# Mutating a minibinder against ribonuclease VapC

The target is ribonuclease VapC from Bacteria candidate phyla: MACAGPMSRILVDSSIWIEFFRRPSAPVSLVLDGLLAHRLVCTTGVIKGEVVPGARTPKDFRRLKRLFDALPLAPERDGFWTHVTRFQYRLRRNGILDIGIPDLMVATVAIQNRKTLFSADEDFPRMAPFIPLRLFTP

Starting binder: MTLKQELEQLIFVYENRSDFLVSIYKKSSPGDKKALKEMIELIKKIKETIKDIEKVLENMVEEFFEKKQ

Predicted structure:
Amino acid sequence: MACAGPMSRILVDSSIWIEFFRRPSAPVSLVLDGLLAHRLVCTTGVIKGEVVPGARTPKDFRRLKRLFDALPLAPERDGFWTHVTRFQYRLRRNGILDIGIPDLMVATVAIQNRKTLFSADEDFPRMAPFIPLRLFTP
Amino acid sequence: MTLKQELEQLIFVYENRSDFLVSIYKKSSPGDKKALKEMIELIKKIKETIKDIEKVLENMVEEFFEKKQ
Repeated sequence: MACAGPMSRILVDSSIWIEFFRRPSAPVSLVLDGLLAHRLVCTTGVIKGEVVPGARTPKDFRRLKRLFDALPLAPERDGFWTHVTRFQYRLRRNGILDIGIPDLMVATVAIQNRKTLFSADEDFPRMAPFIPLRLFTP
Repeated sequence: MTLKQELEQLIFVYENRSDFLVSIYKKSSPGDKKALKEMIELIKKIKETIKDIEKVLENMVEEFFEKKQ
């Protein structure tokens, strides 16, 4: 049992978090605010490792760390790297040759944990026709 | 997800909403400033109430262990 309940069904990737901090009044940032307020957000190790170190001050680092430690965790499950390799192979066979491992790890976590991925990164829509990735459309 | 985890997420949300309202307040017309100030104060009270609930929860846990069976 990795993530707390079905309530935290939205996995939010780094691109959304970065925009949230850079432009807190942007439409996508207001959507994230609402998702957090309704406890719909989860995270995973790759995303924590990309987002939390981006804090500019020790105070902001502690604030981000407290938040991310409080978010439900969507873990890497059994067969994670087998799924990563099979998904990458499938993408390549369909002409998608330029997906980095970190993005594929995020997609694989979302798939394994039945989470819907919220991202501004164009790579994920390119994957979705070929792997069972669900994308959040605000 | 524990109650403490939920409260920490809400504290973060209300901190961000307070910062957002402060930024709007600084740019607002005089006619809007009173209402924005009231909203900022209400958001601050919500955040502090959530922190108080956390404190009550911590005290309940401590009291339970002091009454060991």

None of these binders has been made or tested, so every structure and binding effect here is a prediction.

## E8Y and N16D

Binder E8 forms a salt bridge with target R66, while binder N16 rests on target F20 and hydrogen-bonds to R63. What happens if they become tyrosine and aspartate?

Result: The mutations are expected to hurt badly, and the model cannot place the mutant reliably. Aspartate cannot donate a hydrogen bond and may bring an unwelcome charge near an aromatic ring, though the tyrosine could also be responsible. The starting design remains the parent, the best so far.

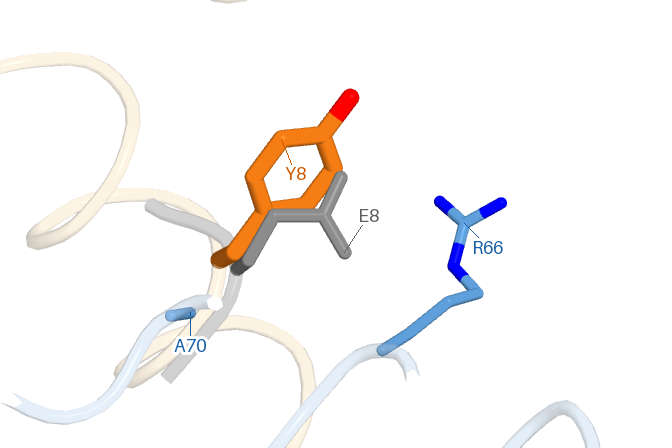
E8Y is overlaid on the parent's pose near target R66 and A70, with the old side chain gray, the new one orange and target residues blue. Here and below, any dashes link polar atoms that lie close in one sampled model; some don't hold up in repeat predictions, and the text doesn't count them.

## E6D, E8Q and N16M

Binder E6 pairs with target R39, E8 with R66, and N16 touches F20 and R63. How does the binder fare with a shorter acid, a neutral amide and a methionine in their places?

Result: This is a large predicted loss, with no dependable pose. Aspartate may fall short of R39, and glutamine and methionine each give up a polar interaction, but their effects cannot be separated.

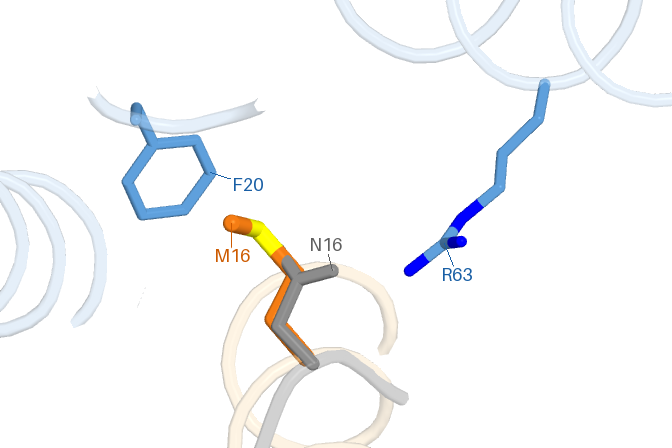
N16M is overlaid on the parent's pose beside target F20 and R63.

## Q9H and R17M

Binder Q9 hydrogen-bonds to the backbone of target A70 and lies against L71; binder R17 forms a salt bridge with target D33. Can histidine and methionine stand in?

Result: By the model, this mutant is far less likely to bind, and its position is uncertain. Methionine offers D33 no positive charge, and a rigid histidine ring may miss the backbone that glutamine reaches.

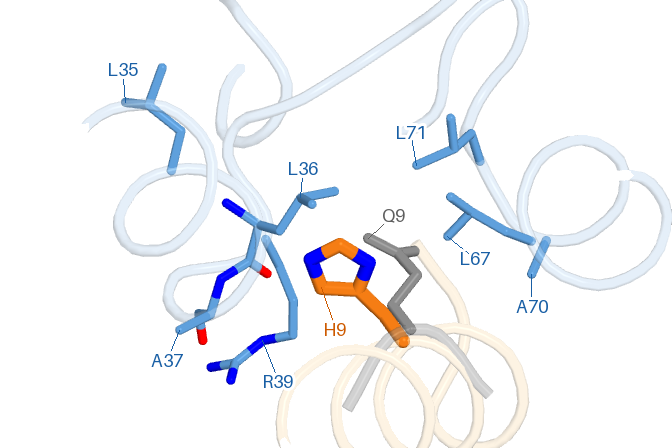
Q9H is overlaid on the parent's pose among target residues including L67, A70 and L71.

## E8I and L36K

What if isoleucine replaces binder E8, the partner of target R66, and lysine replaces binder L36, which sits in the second helix with no lasting target contact?

Result: The pair is predicted to be very damaging, and no convincing complex emerges. Besides removing a salt bridge, it puts a charge in place of a leucine that may support the binder's own fold.

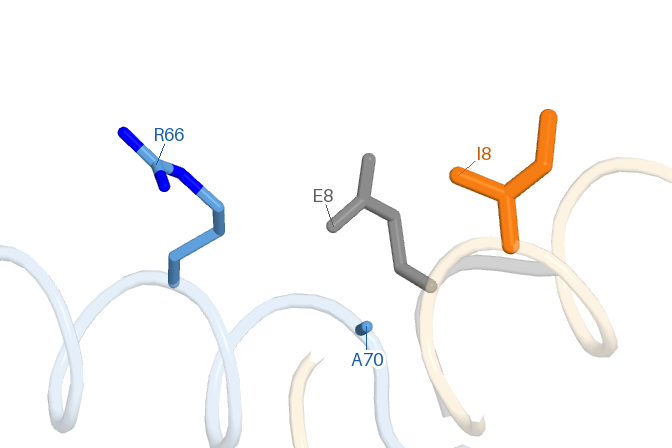
E8I is shown with target R66 and A70.

## E15R and R17L

Binder E15 pairs with target R63, and binder R17 with target D33. What comes of reversing the first charge and removing the second?

Result: A much weaker binder is expected, without a settled pose. Arginine at 15 would probably repel R63, while leucine cannot complement D33.

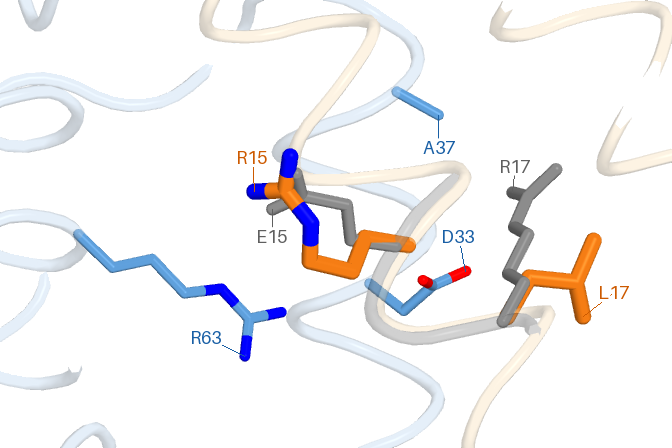
R17L and E15R are overlaid on the parent's pose with target D33, A37 and R63.

## Q5P, F20H and K37A

Binder Q5 touches target A70, binder F20 touches target S25, and binder K37 has no regular partner on the target. What do proline, histidine and alanine do here?

Result: Together they are expected to help, and this mutant becomes the parent. Binder H20 lies against target P24 and S25 and hydrogen-bonds to S25. Binder P5 still touches A70, the new alanine stays clear of the target, and binder M1 loses target P72. A ring able to hydrogen-bond plausibly suits this serine-bearing loop, although no mutation is tested alone.

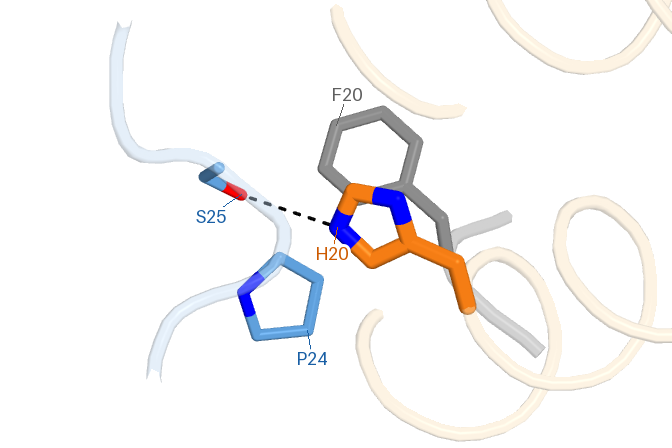
F20H is shown beside target P24 and S25.

## E6Q, E8K and K45E

In this parent, binder E6 pairs with target R39, E8 rests on A70, and K45 grazes D33. How does changing all three charges play out?

Result: The predicted loss is severe, with no trustworthy placement. Electrostatics may explain it: the R39 salt bridge becomes impossible, a lysine arrives near target R66, and an acid arrives near D33.

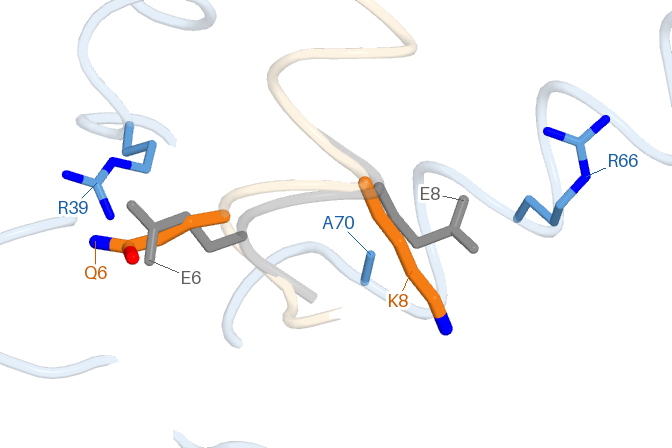
E8K and E6Q are overlaid on the parent's pose with target R39, R66 and A70.

## E15Q and R17N

Can neutral amides replace binder E15 and R17, which form salt bridges with target R63 and D33?

Result: The exchange is expected to hurt. The binder adopts a different pose, in which neither new residue keeps a consistent target contact. The two charge pairs probably help position the first helix, and polarity alone seems a poor substitute.

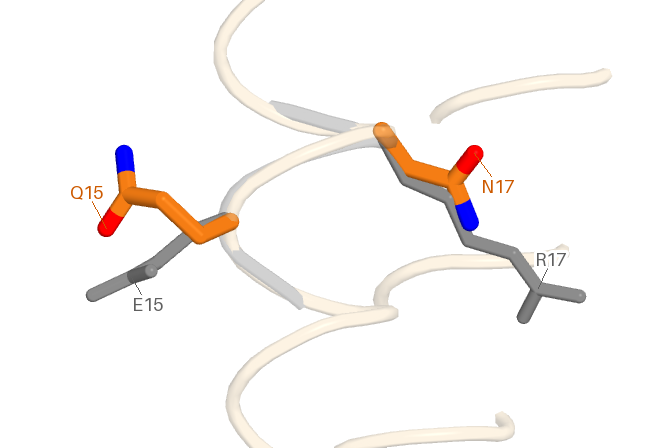
R17N and E15Q are shown with the parent overlaid on the mutant's pose and no target residue near enough to draw.

## N16V, D19E and K45M

Binder N16 lies against target F20, D19 pairs with R63, and K45 just brushes D33. What follows from valine, glutamate and methionine at these positions?

Result: The model makes this mutant much less likely to bind. Yet V16 still touches target F20, E19 keeps the R63 salt bridge, and M45 skims target L30 and D33. The contacts do not explain the loss.

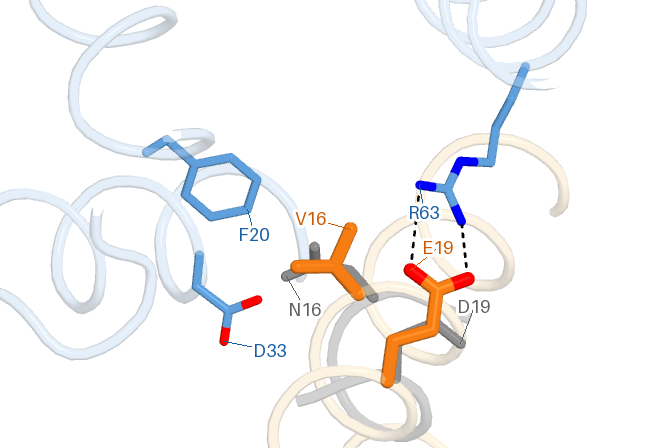
N16V and D19E are shown with target F20, D33 and R63.

## Q9S, F12W and H20Y

Binder F12 nestles among target F20, F21, L36, R63 and L67. Binder Q9 hydrogen-bonds to the backbone of target A70, and binder H20 to target S25. What if position 9 shrinks and both rings grow?

Result: These mutations are predicted to be highly damaging, leaving the pose unresolved. Tryptophan may crowd the hydrophobic patch, serine may be too short to reach A70, and tyrosine may not reproduce histidine's bond.

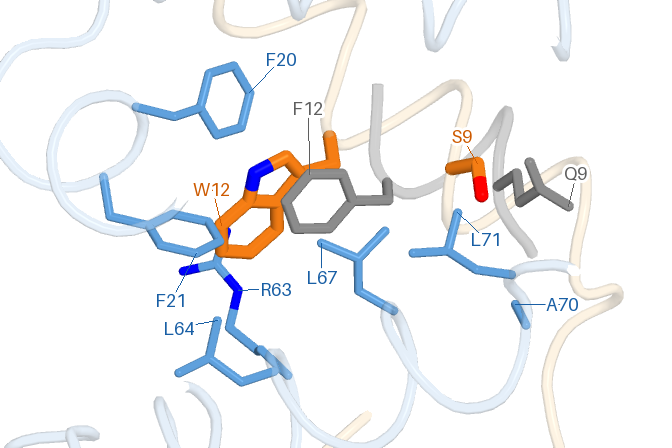
F12W and Q9S are shown among target residues including F20, F21, L67 and A70.

## P5Q and F65L

Binder P5 touches target A70, while binder F65, late in the second helix, has no stable target contact. What is the effect of restoring glutamine at 5 and placing leucine at 65?

Result: This is a large predicted gain, and both mutations pass into the new parent. Q5 rests on A70 and hydrogen-bonds to its backbone, which proline cannot do. Binder M1 now touches target R39 and P72, and binder L10 also meets R39; E6 stops packing against R39 but keeps its salt bridge. The new hydrogen bond is a plausible cause. However, the starting design has Q5 without that bond, and L65, though still off the interface, may contribute indirectly.

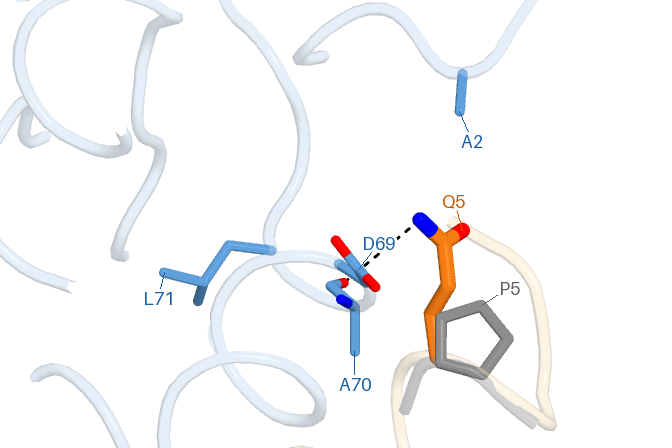
P5Q is shown with target A2, D69, A70 and L71.

## K27N, E38Q and Q69N

Binder E38 only grazes target S25, and binder K27 and Q69 have no lasting contacts. Does it matter if they become glutamine, asparagine and asparagine, respectively?

Result: A far weaker binder is expected, and the model finds no reliable pose. So little direct contact is at stake that the interface offers no explanation.

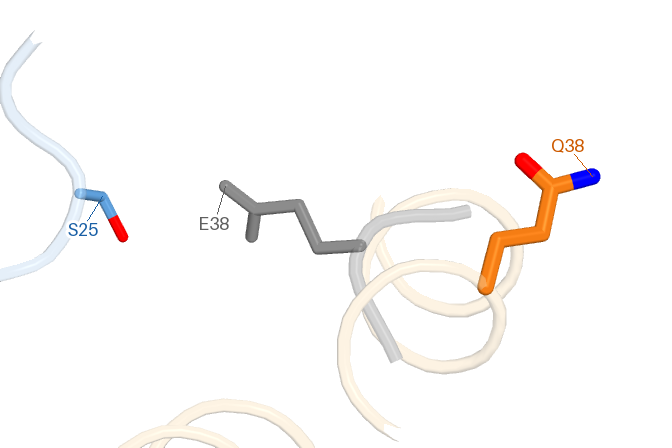
E38Q is overlaid on the parent's pose near target S25.

## R17Y, E38L and D52E

Binder R17 pairs with target D33, while binder E38 and D52 lightly touch target S25 and A37. How do tyrosine, leucine and glutamate compare?

Result: The combination is expected to hurt greatly, and its placement is in doubt. The missing charge opposite D33 is a likely contributor, as in the earlier R17 mutants.

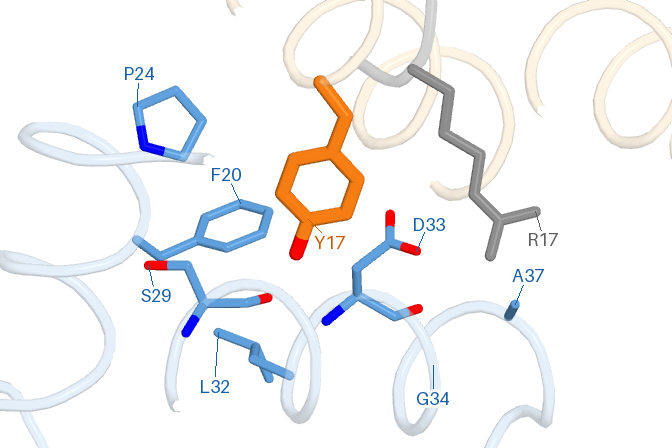
R17Y is overlaid on the parent's pose among target residues including F20, D33 and A37.

## Q5F, R17T and E38H

Binder Q5 bonds to the backbone of target A70, R17 pairs with D33, and E38 brushes S25. What if they become phenylalanine, threonine and histidine?

Result: The outcome is a steep predicted loss, with no clear binding position. Phenylalanine has no side-chain hydrogen-bond donor and threonine is short and neutral, so two polar anchors are probably lost together.

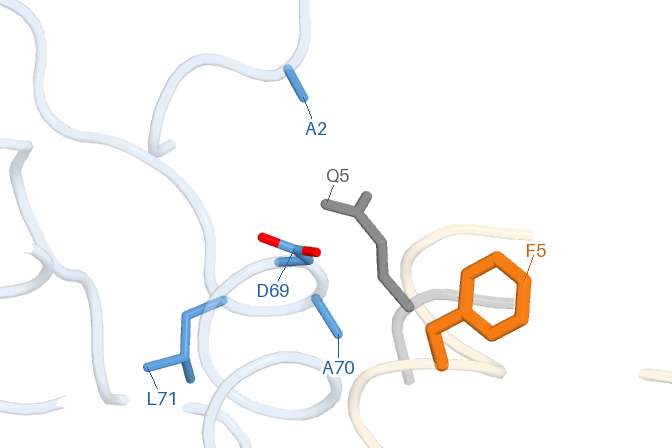
Q5F is overlaid on the parent's pose with target A2, D69, A70 and L71.

## L36K and E38Q

Binder L36 makes no regular target contact, and binder E38 hardly reaches target S25. How do lysine and glutamine fare in this part of the second helix?

Result: Binding becomes far less likely by the model, which cannot settle on a pose. Both mutations appear in earlier predicted losses. An effect on the binder's fold or charge is possible, but the contacts do not show the cause.

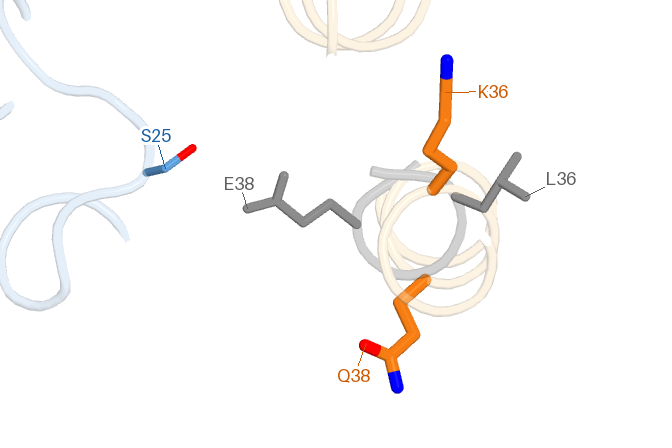
E38Q and L36K are overlaid on the parent's pose near target S25.

## Q5M and E15F

Can hydrophobic side chains take over from binder Q5, which bonds to the backbone of target A70, and binder E15, which pairs with target R63?

Result: They are predicted to be strongly damaging, and no dependable complex forms. Any added packing apparently fails to make up for a hydrogen bond and a salt bridge.

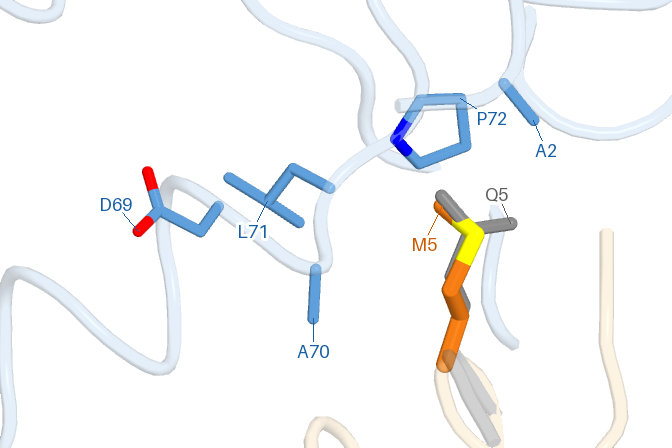
Q5M is shown with target residues including D69, A70 and P72.

## E8T and K51P

Binder E8 pairs with target R66 and touches A70, while binder K51 has no steady partner on the target. What happens with threonine at 8 and proline at 51?

Result: The mutations are predicted to be tolerated, with essentially no change, so the parent stays. T8 packs against R66 and A70, binder F12 gains contact with target R63, and P51 remains off the interface. The R66 salt bridge thus seems dispensable here, and its removal alone may not explain the earlier E8 losses.

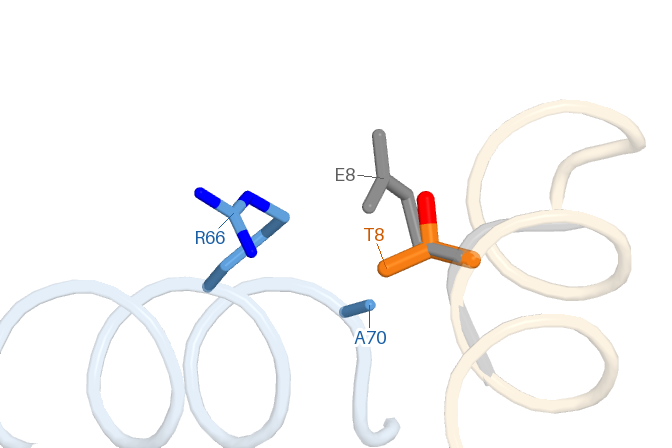
E8T is shown with target R66 and A70.

## L36K and K55S

Neither L36 nor K55, both in the binder's second helix, holds a target contact. What do lysine and serine change?

Result: This mutant is expected to be a much weaker binder, with no credible pose. Every mutant carrying L36K fares this way, hinting at a structural role for the leucine, although that mutation always has company.

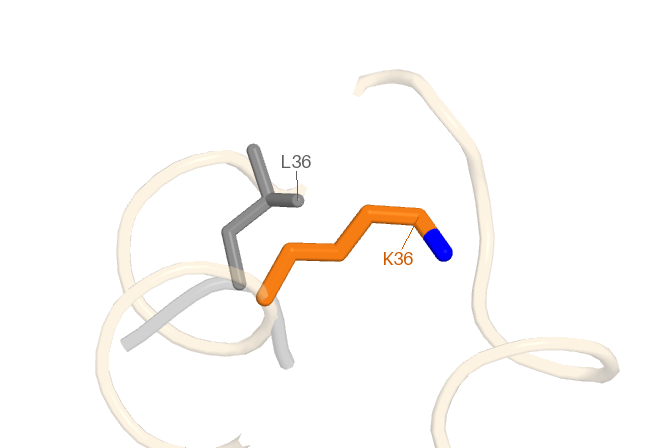
L36K is overlaid on the parent's pose, with no target residue near enough to draw.

## The best design

The mutant made with P5Q and F65L is the best overall: MTLKQELEQLIFVYENRSDHLVSIYKKSSPGDKKALAEMIELIKKIKETIKDIEKVLENMVEEFLEKKQ

Since position 5 returns to glutamine, it differs from the start by F20H, K37A and F65L. It is expected to be a much stronger binder, and the model is confident of its interface.

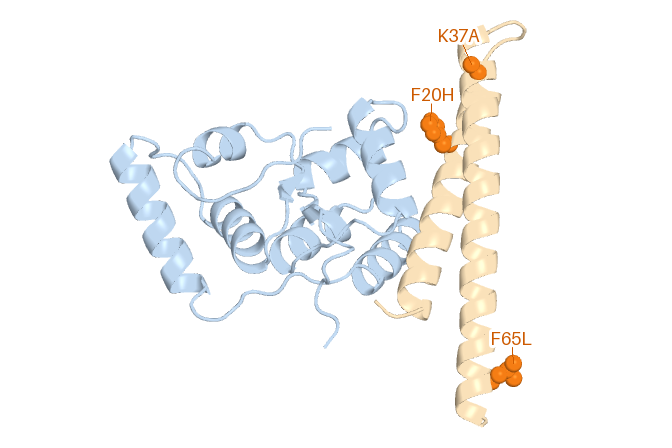
The final complex shows the target in pale blue, the binder in pale orange and the side chains changed from the start as orange spheres.

## What VapC wants from a binder

The predictions favor a first helix with a hydrophobic center and polar anchors around it. Binder F12 fits against target F20, F21, L36 and L67, with binder V13 on target L36 and A37 and binder N16 on target F20. Glutamines at binder positions 5 and 9 hydrogen-bond to the backbone of target A70, and histidine at 20 bonds to target S25.

They also favor complementary charges: binder R17 opposite target D33, acids at 15 and 19 opposite R63, and glutamate at 6 opposite R39. Position 8, beside target R66, accepts glutamate or threonine.

The predictions argue against removing the charges at binder 15 and 17, putting hydrophobic residues at 5 or replacing N16, and possibly against enlarging F12. They also favor keeping binder L36 and E38, despite their lack of substantial target contact. Because every mutant combines several changes, these preferences remain inferences.